User: A proline in a loop of uridine kinase from Propionibacteriaceae lies at the centre of this nanobody's site.

The target is: MACTVVLLAGPSGSGKSRLTRQLGVPQLRLDDFYRDGDDPGLPVIRSMVDWDDIASWSLDAAVTALCSLVEHGSARTPRYNLSTSRAEGTRPVITDGSPVILAEGIFAPDLLEPCRRAGLRVLPIWLDRSRDVNFVRRLRRDLHQHRKAPAVLVRRGLALRRSETAIRNRAVALGFQPCGMRRARADIGELLEQVGSRS

The starting nanobody is: QVQLVESGGALVQPGGSLRLSCAASGFTGRNSIMRWYRQAPGKEREWVAGINLRTGDTKYEDSVKGRFTISRDDARNTVYLQMNSLKPEDTAVYYCAKLLLRYGKLVGMYWGQGTQVTVSS

How do they meet?

Advisor: All structures and outcomes here are computed predictions, with nothing measured in an experiment. Numbering runs sequentially along each chain, without an antibody scheme. Binder residues from CDR1 and CDR2 surround target Pro40 and its neighbours Asp38 and Asp39, while CDR3 reaches target Ser47 and Ser85. Each round edits the best design so far, the parent sequence.

User: Binder Arg35 hydrogen-bonds to the backbone of target Pro40 and Leu42, and binder Gly50 grazes that proline. What do R35S and G50L do?

Advisor: The pair comes out behind in the prediction, with no reliable placement on the target. Serine is probably too short for those bonds, and leucine may crowd the proline.

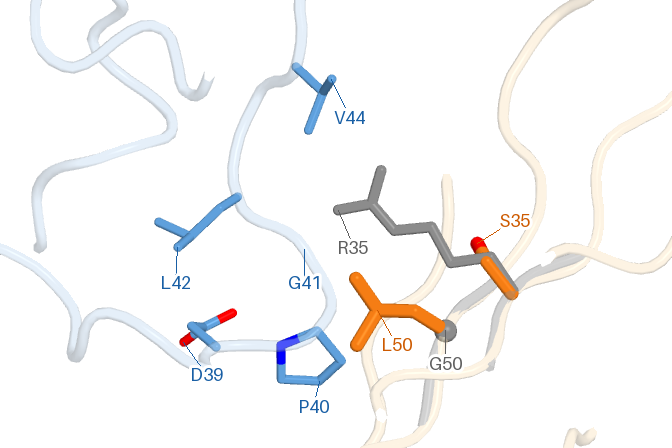
R35S and G50L on the earlier pose near target Pro40 and Leu42, with old side chains gray, new ones orange and target residues blue. These views use one predicted model apiece and draw its polar contacts as dashes; the text goes by what most predictions agree on, which may be fewer bonds.

User: What about G50I with L106N? Binder Leu106 rests against target Ser47.

Advisor: This variant falls behind, and its pose is uncertain. Either added bulk beside the proline or a lost hydrophobic contact could be responsible.

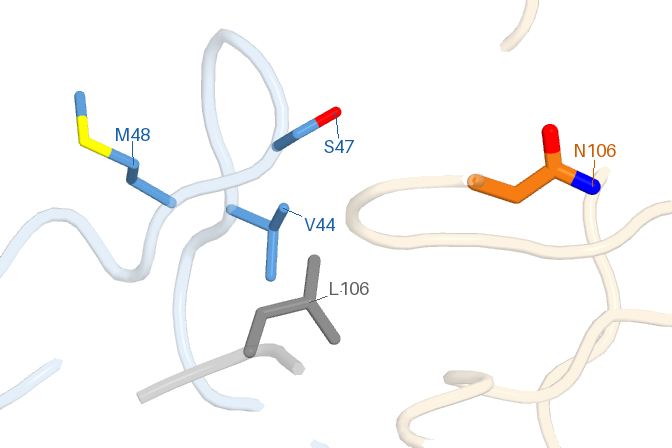
L106N on the earlier pose, near target Val44, Ser47 and Met48.

User: And N52S with T58K? Binder Asn52 hydrogen-bonds to the side chain and backbone of target Asp38 and meets Pro40, which binder Thr58 only brushes.

Advisor: The parent sequence stays ahead. No dependable pose emerges, perhaps because serine cannot reproduce the amide's bonds, though the lysine may also contribute.

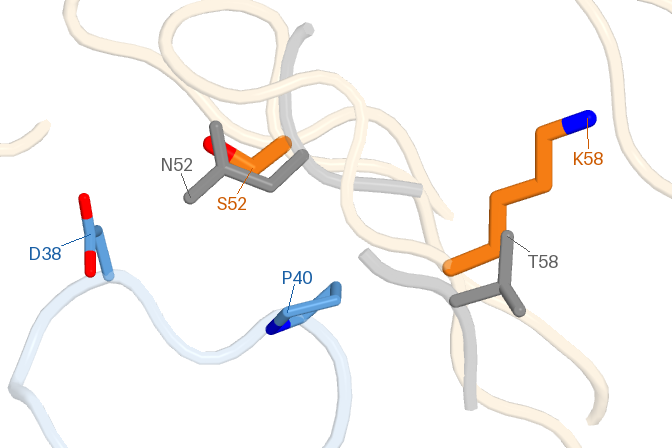
N52S and T58K beside target Asp38 and Pro40.

User: Suppose L106N comes with I51Y, where binder Ile51 hardly reaches target Pro40?

Advisor: That lands behind, without a settled pose. Both variants carrying L106N trail, which casts suspicion on it without isolating it.

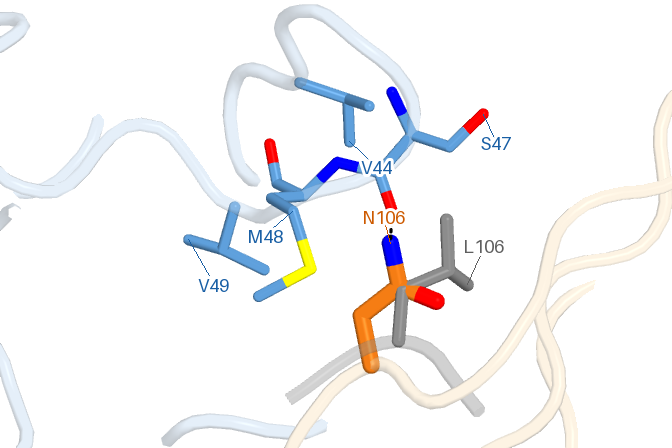
L106N beside target Val44, Ser47, Met48 and Val49.

User: Binder Asp57 lies against target Pro40. How does D57E fare with L106I, at the contact with target Ser47?

Advisor: It comes out ahead, and both replacements enter the parent sequence. Binder Ile106 meets target Val44, Ser47, Met48 and Val49, and binder Met109 now touches that serine. Binder Glu57 keeps the proline contact but sits near the like-charged target Asp39. Isoleucine's fit to a largely hydrophobic patch is a plausible reason, though the two effects cannot be separated.

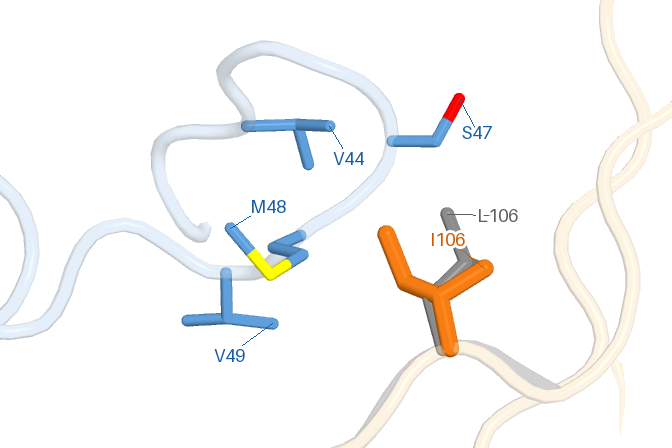
L106I with target Val44, Ser47, Met48 and Val49.

User: What if both binder residues on that patch turn aromatic, through I106W and M109Y?

Advisor: The prediction puts this far behind and offers no trustworthy pose. One or both rings may be too large for the space.

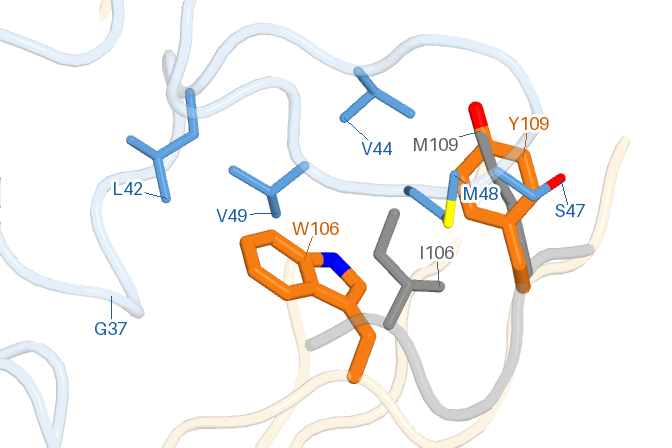
I106W and M109Y on the earlier pose, near target Val44, Ser47 and Val49.

User: Binder Gly104 now only skims target Gly37, Val49, Trp51 and Ser85. What does G104N do?

Advisor: It moves ahead and is carried forward. Binder Asn104 sits against target Gly37 and Asp38 and hydrogen-bonds to the Ser85 backbone, while binder Leu101 gains contact with that aspartate. Binder Tyr103 loses its hold on target Thr84 and Ser85, and binder Arg54 is no longer close to target Arg86. The small amide probably helps by bridging two stretches of the target.

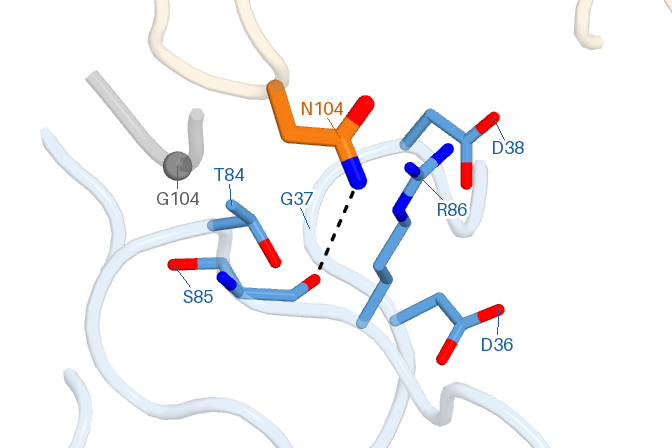
G104N near target Gly37, Asp38 and Ser85, with the old binder laid onto the new pose.

User: And G29S, where binder Gly29 has no consistent target contact?

Advisor: It comes out about level, so the parent sequence stands. Serine finds no steady partner either.

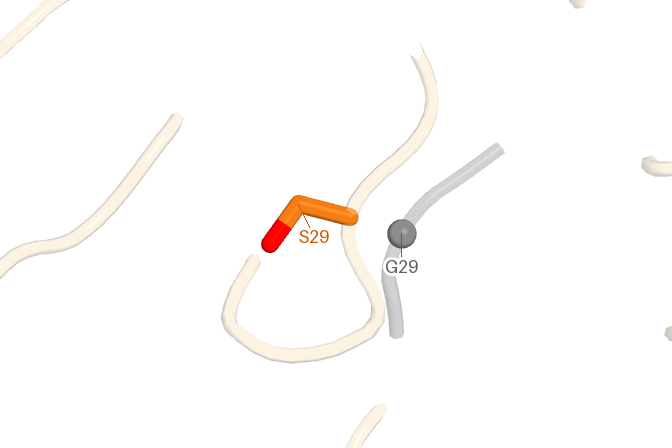
G29S, with no target residue close enough to draw.

User: What does G50Y do alone, at the glycine grazing target Pro40?

Advisor: It drops far behind, with no convincing pose. Glycine's lack of a side chain probably leaves room for the target loop.

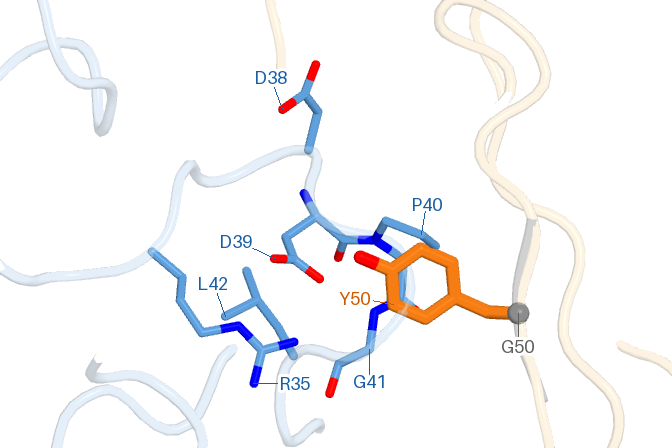
G50Y on the earlier pose, near target Asp39, Pro40 and Gly41.

User: And G50W at the same spot?

Advisor: Tryptophan also finishes far behind and leaves the placement unresolved, consistent with too little room for a ring.

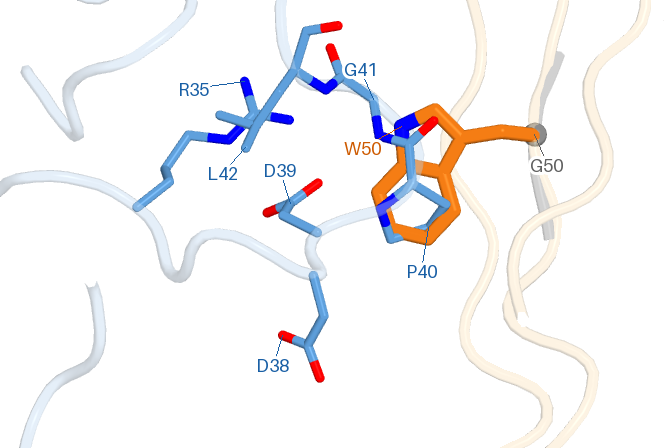
G50W on the earlier pose, near target Asp39, Pro40 and Gly41.

User: Binder Ile33 touches target Asp38 and Pro40, and binder Arg35 bonds to that loop's backbone. What about I33Y with R35F?

Advisor: Together they come out far behind, lacking a reliable pose. Phenylalanine cannot donate arginine's hydrogen bonds, and tyrosine may crowd the loop; either could explain it.

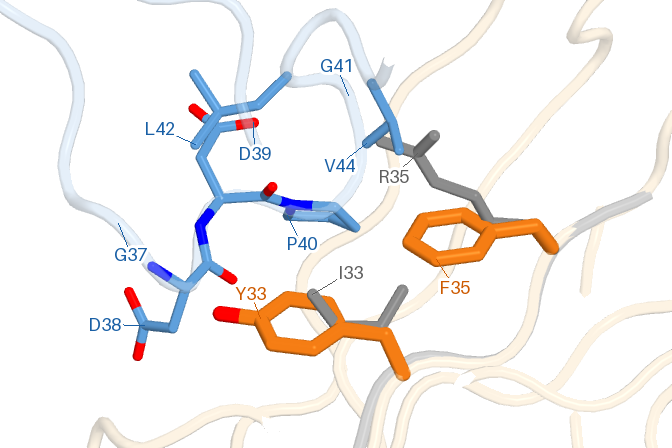
I33Y and R35F on the earlier pose, near target Asp38, Pro40 and Leu42.

User: How about K59Q with N104L, at the bridging asparagine? Binder Lys59 forms a salt bridge with target Asp39, touches Pro40 and Gly41, and lies near target Arg35.

Advisor: The parent sequence remains far ahead, and the variant's placement is unclear. Losing the charge, the hydrogen bond at binder position 104, or both may outweigh any eased repulsion from target Arg35.

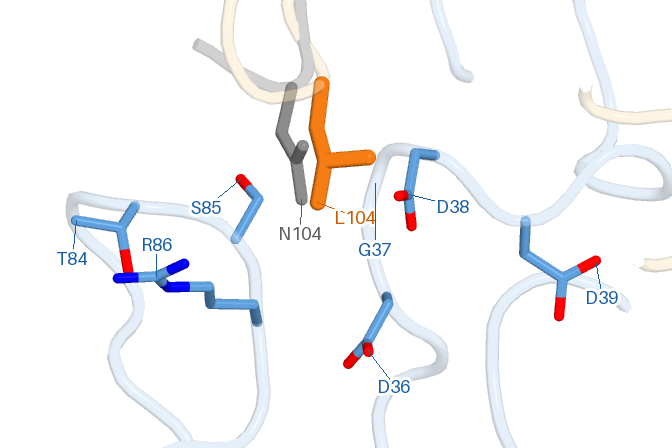
N104L on the earlier pose, near target Gly37, Asp38 and Ser85.

User: N52Y and N104T replace both binder asparagines that contact target Asp38. What follows?

Advisor: This falls far behind, with no clear pose. Tyrosine may be too bulky and threonine too short to preserve the amides' hydrogen bonds.

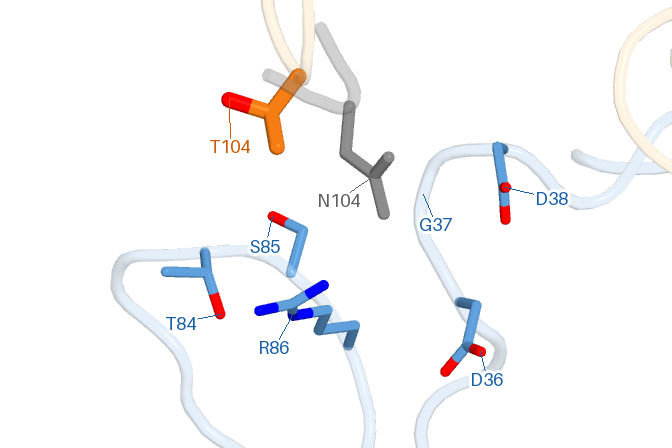
N104T on the earlier pose, near target Gly37, Asp38 and Ser85.

User: Binder Glu57 touches target Pro40 near Asp39, while binder Gly108 has no steady contact. What do E57L and G108E give?

Advisor: They trail in the prediction. Binder Leu57 keeps the proline contact without the charge conflict, binder Glu108 finds no partner, and binder Ile106 loses target Met48. Replacing the glycine might shift CDR3, but neither replacement is tested alone.

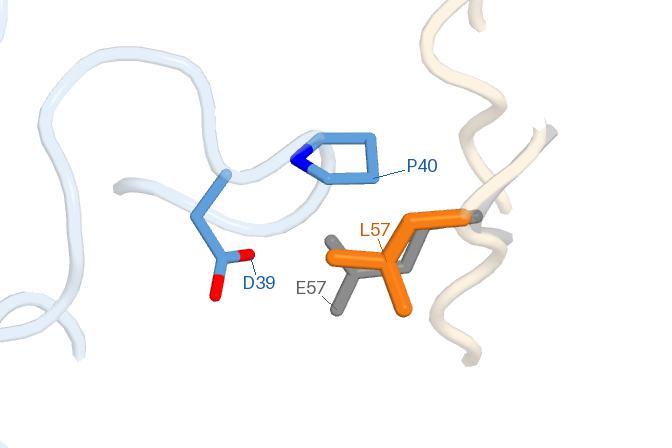
E57L beside target Asp39 and Pro40.

User: And R35L with N104H, where both binder residues hydrogen-bond to the target backbone?

Advisor: That ends far behind, with no credible placement. Leucine's side chain cannot form hydrogen bonds, and histidine may not fit where the amide does.

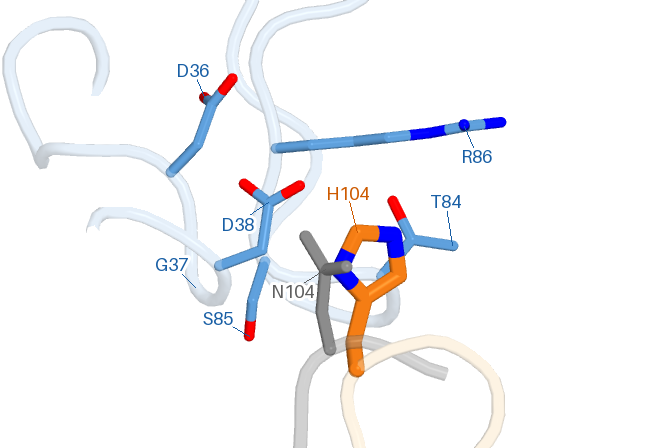
N104H on the earlier pose, near target Gly37, Asp38 and Ser85.

User: What of G50A, beside target Pro40, with L101I, where binder Leu101 meets target Asp38?

Advisor: The pair comes out behind. Binder Ala50 now rests on the proline, but binder Ile101 scarcely reaches the aspartate, and binder Ile106 loses target Ser47 and Met48. Even a methyl group may displace the target loop, or isoleucine's branching may alter CDR3.

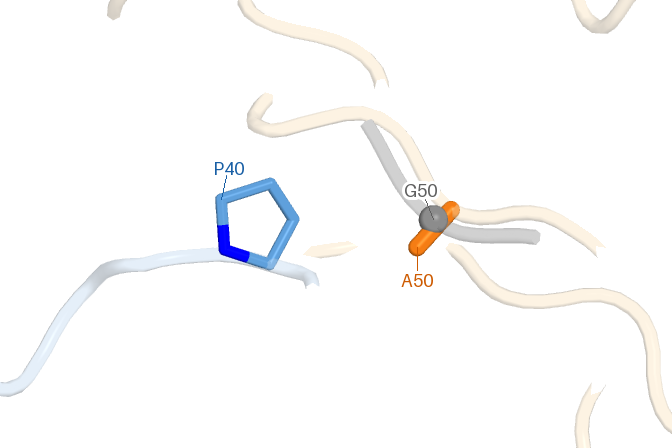
G50A beside target Pro40.

User: Binder Thr58 brushes target Pro40. Does T58V matter?

Advisor: The result is roughly a tie, and threonine stays. Valine is similar in shape and touches just as lightly, suggesting the hydroxyl matters little.

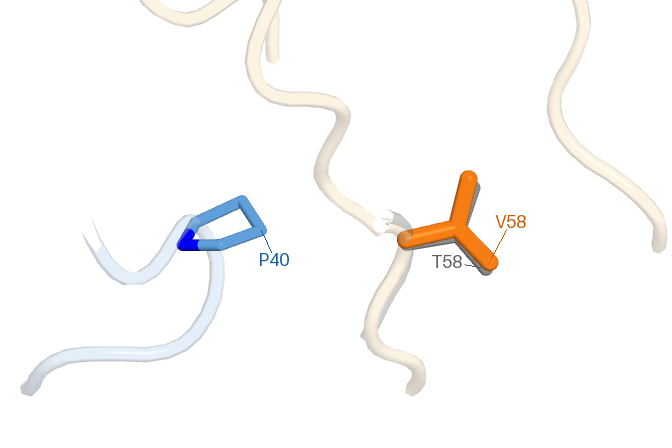
T58V beside target Pro40.

User: And L53Q with Y103N? Binder Leu53 has no steady contact, and binder Tyr103 only grazes target Thr84.

Advisor: This comes out ahead in the prediction, and both are kept. Binder Gln53 still lacks a partner and binder Asn103 still grazes the threonine, so these contacts do not explain the gain.

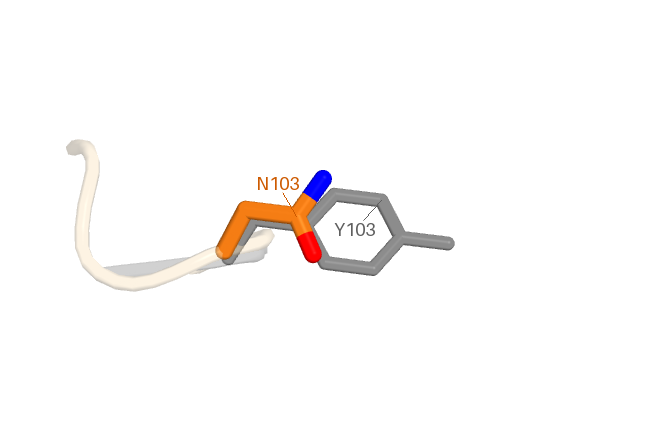
Y103N, with no target residue close enough to draw.

User: Which design is best overall?

Advisor: The one carrying L53Q, D57E, Y103N, G104N and L106I, which finishes far ahead of the start with a confidently predicted interface.

Its sequence is: QVQLVESGGALVQPGGSLRLSCAASGFTGRNSIMRWYRQAPGKEREWVAGINQRTGETKYEDSVKGRFTISRDDARNTVYLQMNSLKPEDTAVYYCAKLLLRNNKIVGMYWGQGTQVTVSS

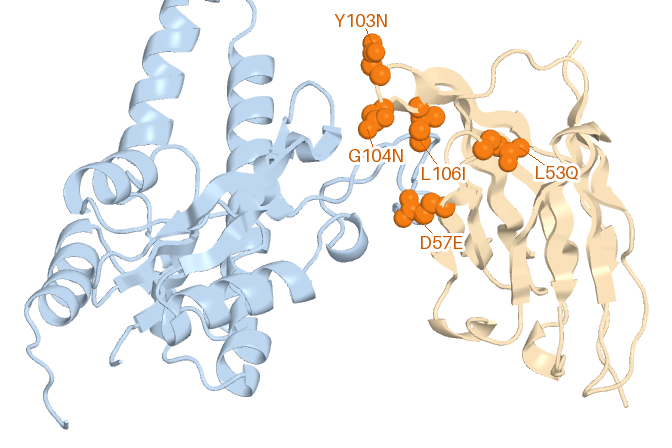
The final complex, with the target pale blue, the binder pale orange and side chains that differ from the start as orange spheres.

User: What does this target want from a binder?

Advisor: The predictions favor room for target Pro40, with glycine at binder position 50 and binder Ile33 and Glu57 alongside the proline. They also favor keeping the loop's polar partners: binder Arg35 for its backbone, binder Asn52 and Arg54 for target Asp38, and binder Lys59 for target Asp39. Support for these partners comes only from modelled contacts and paired replacements.

In CDR3, they favor a small amide at position 104, which in the final model hydrogen-bonds to target Ser85 and Arg86, and a medium-sized hydrophobic residue such as isoleucine at 106, beside binder Met109, against target Val44 and Ser47 through Val49.

The clearest thing to avoid is an aromatic ring at binder position 50. Paired replacements also argue against putting rings at both 106 and 109, or trading the binder's hydrogen-bonding side chains at 35, 52 and 104 for hydrophobic or bulky ones.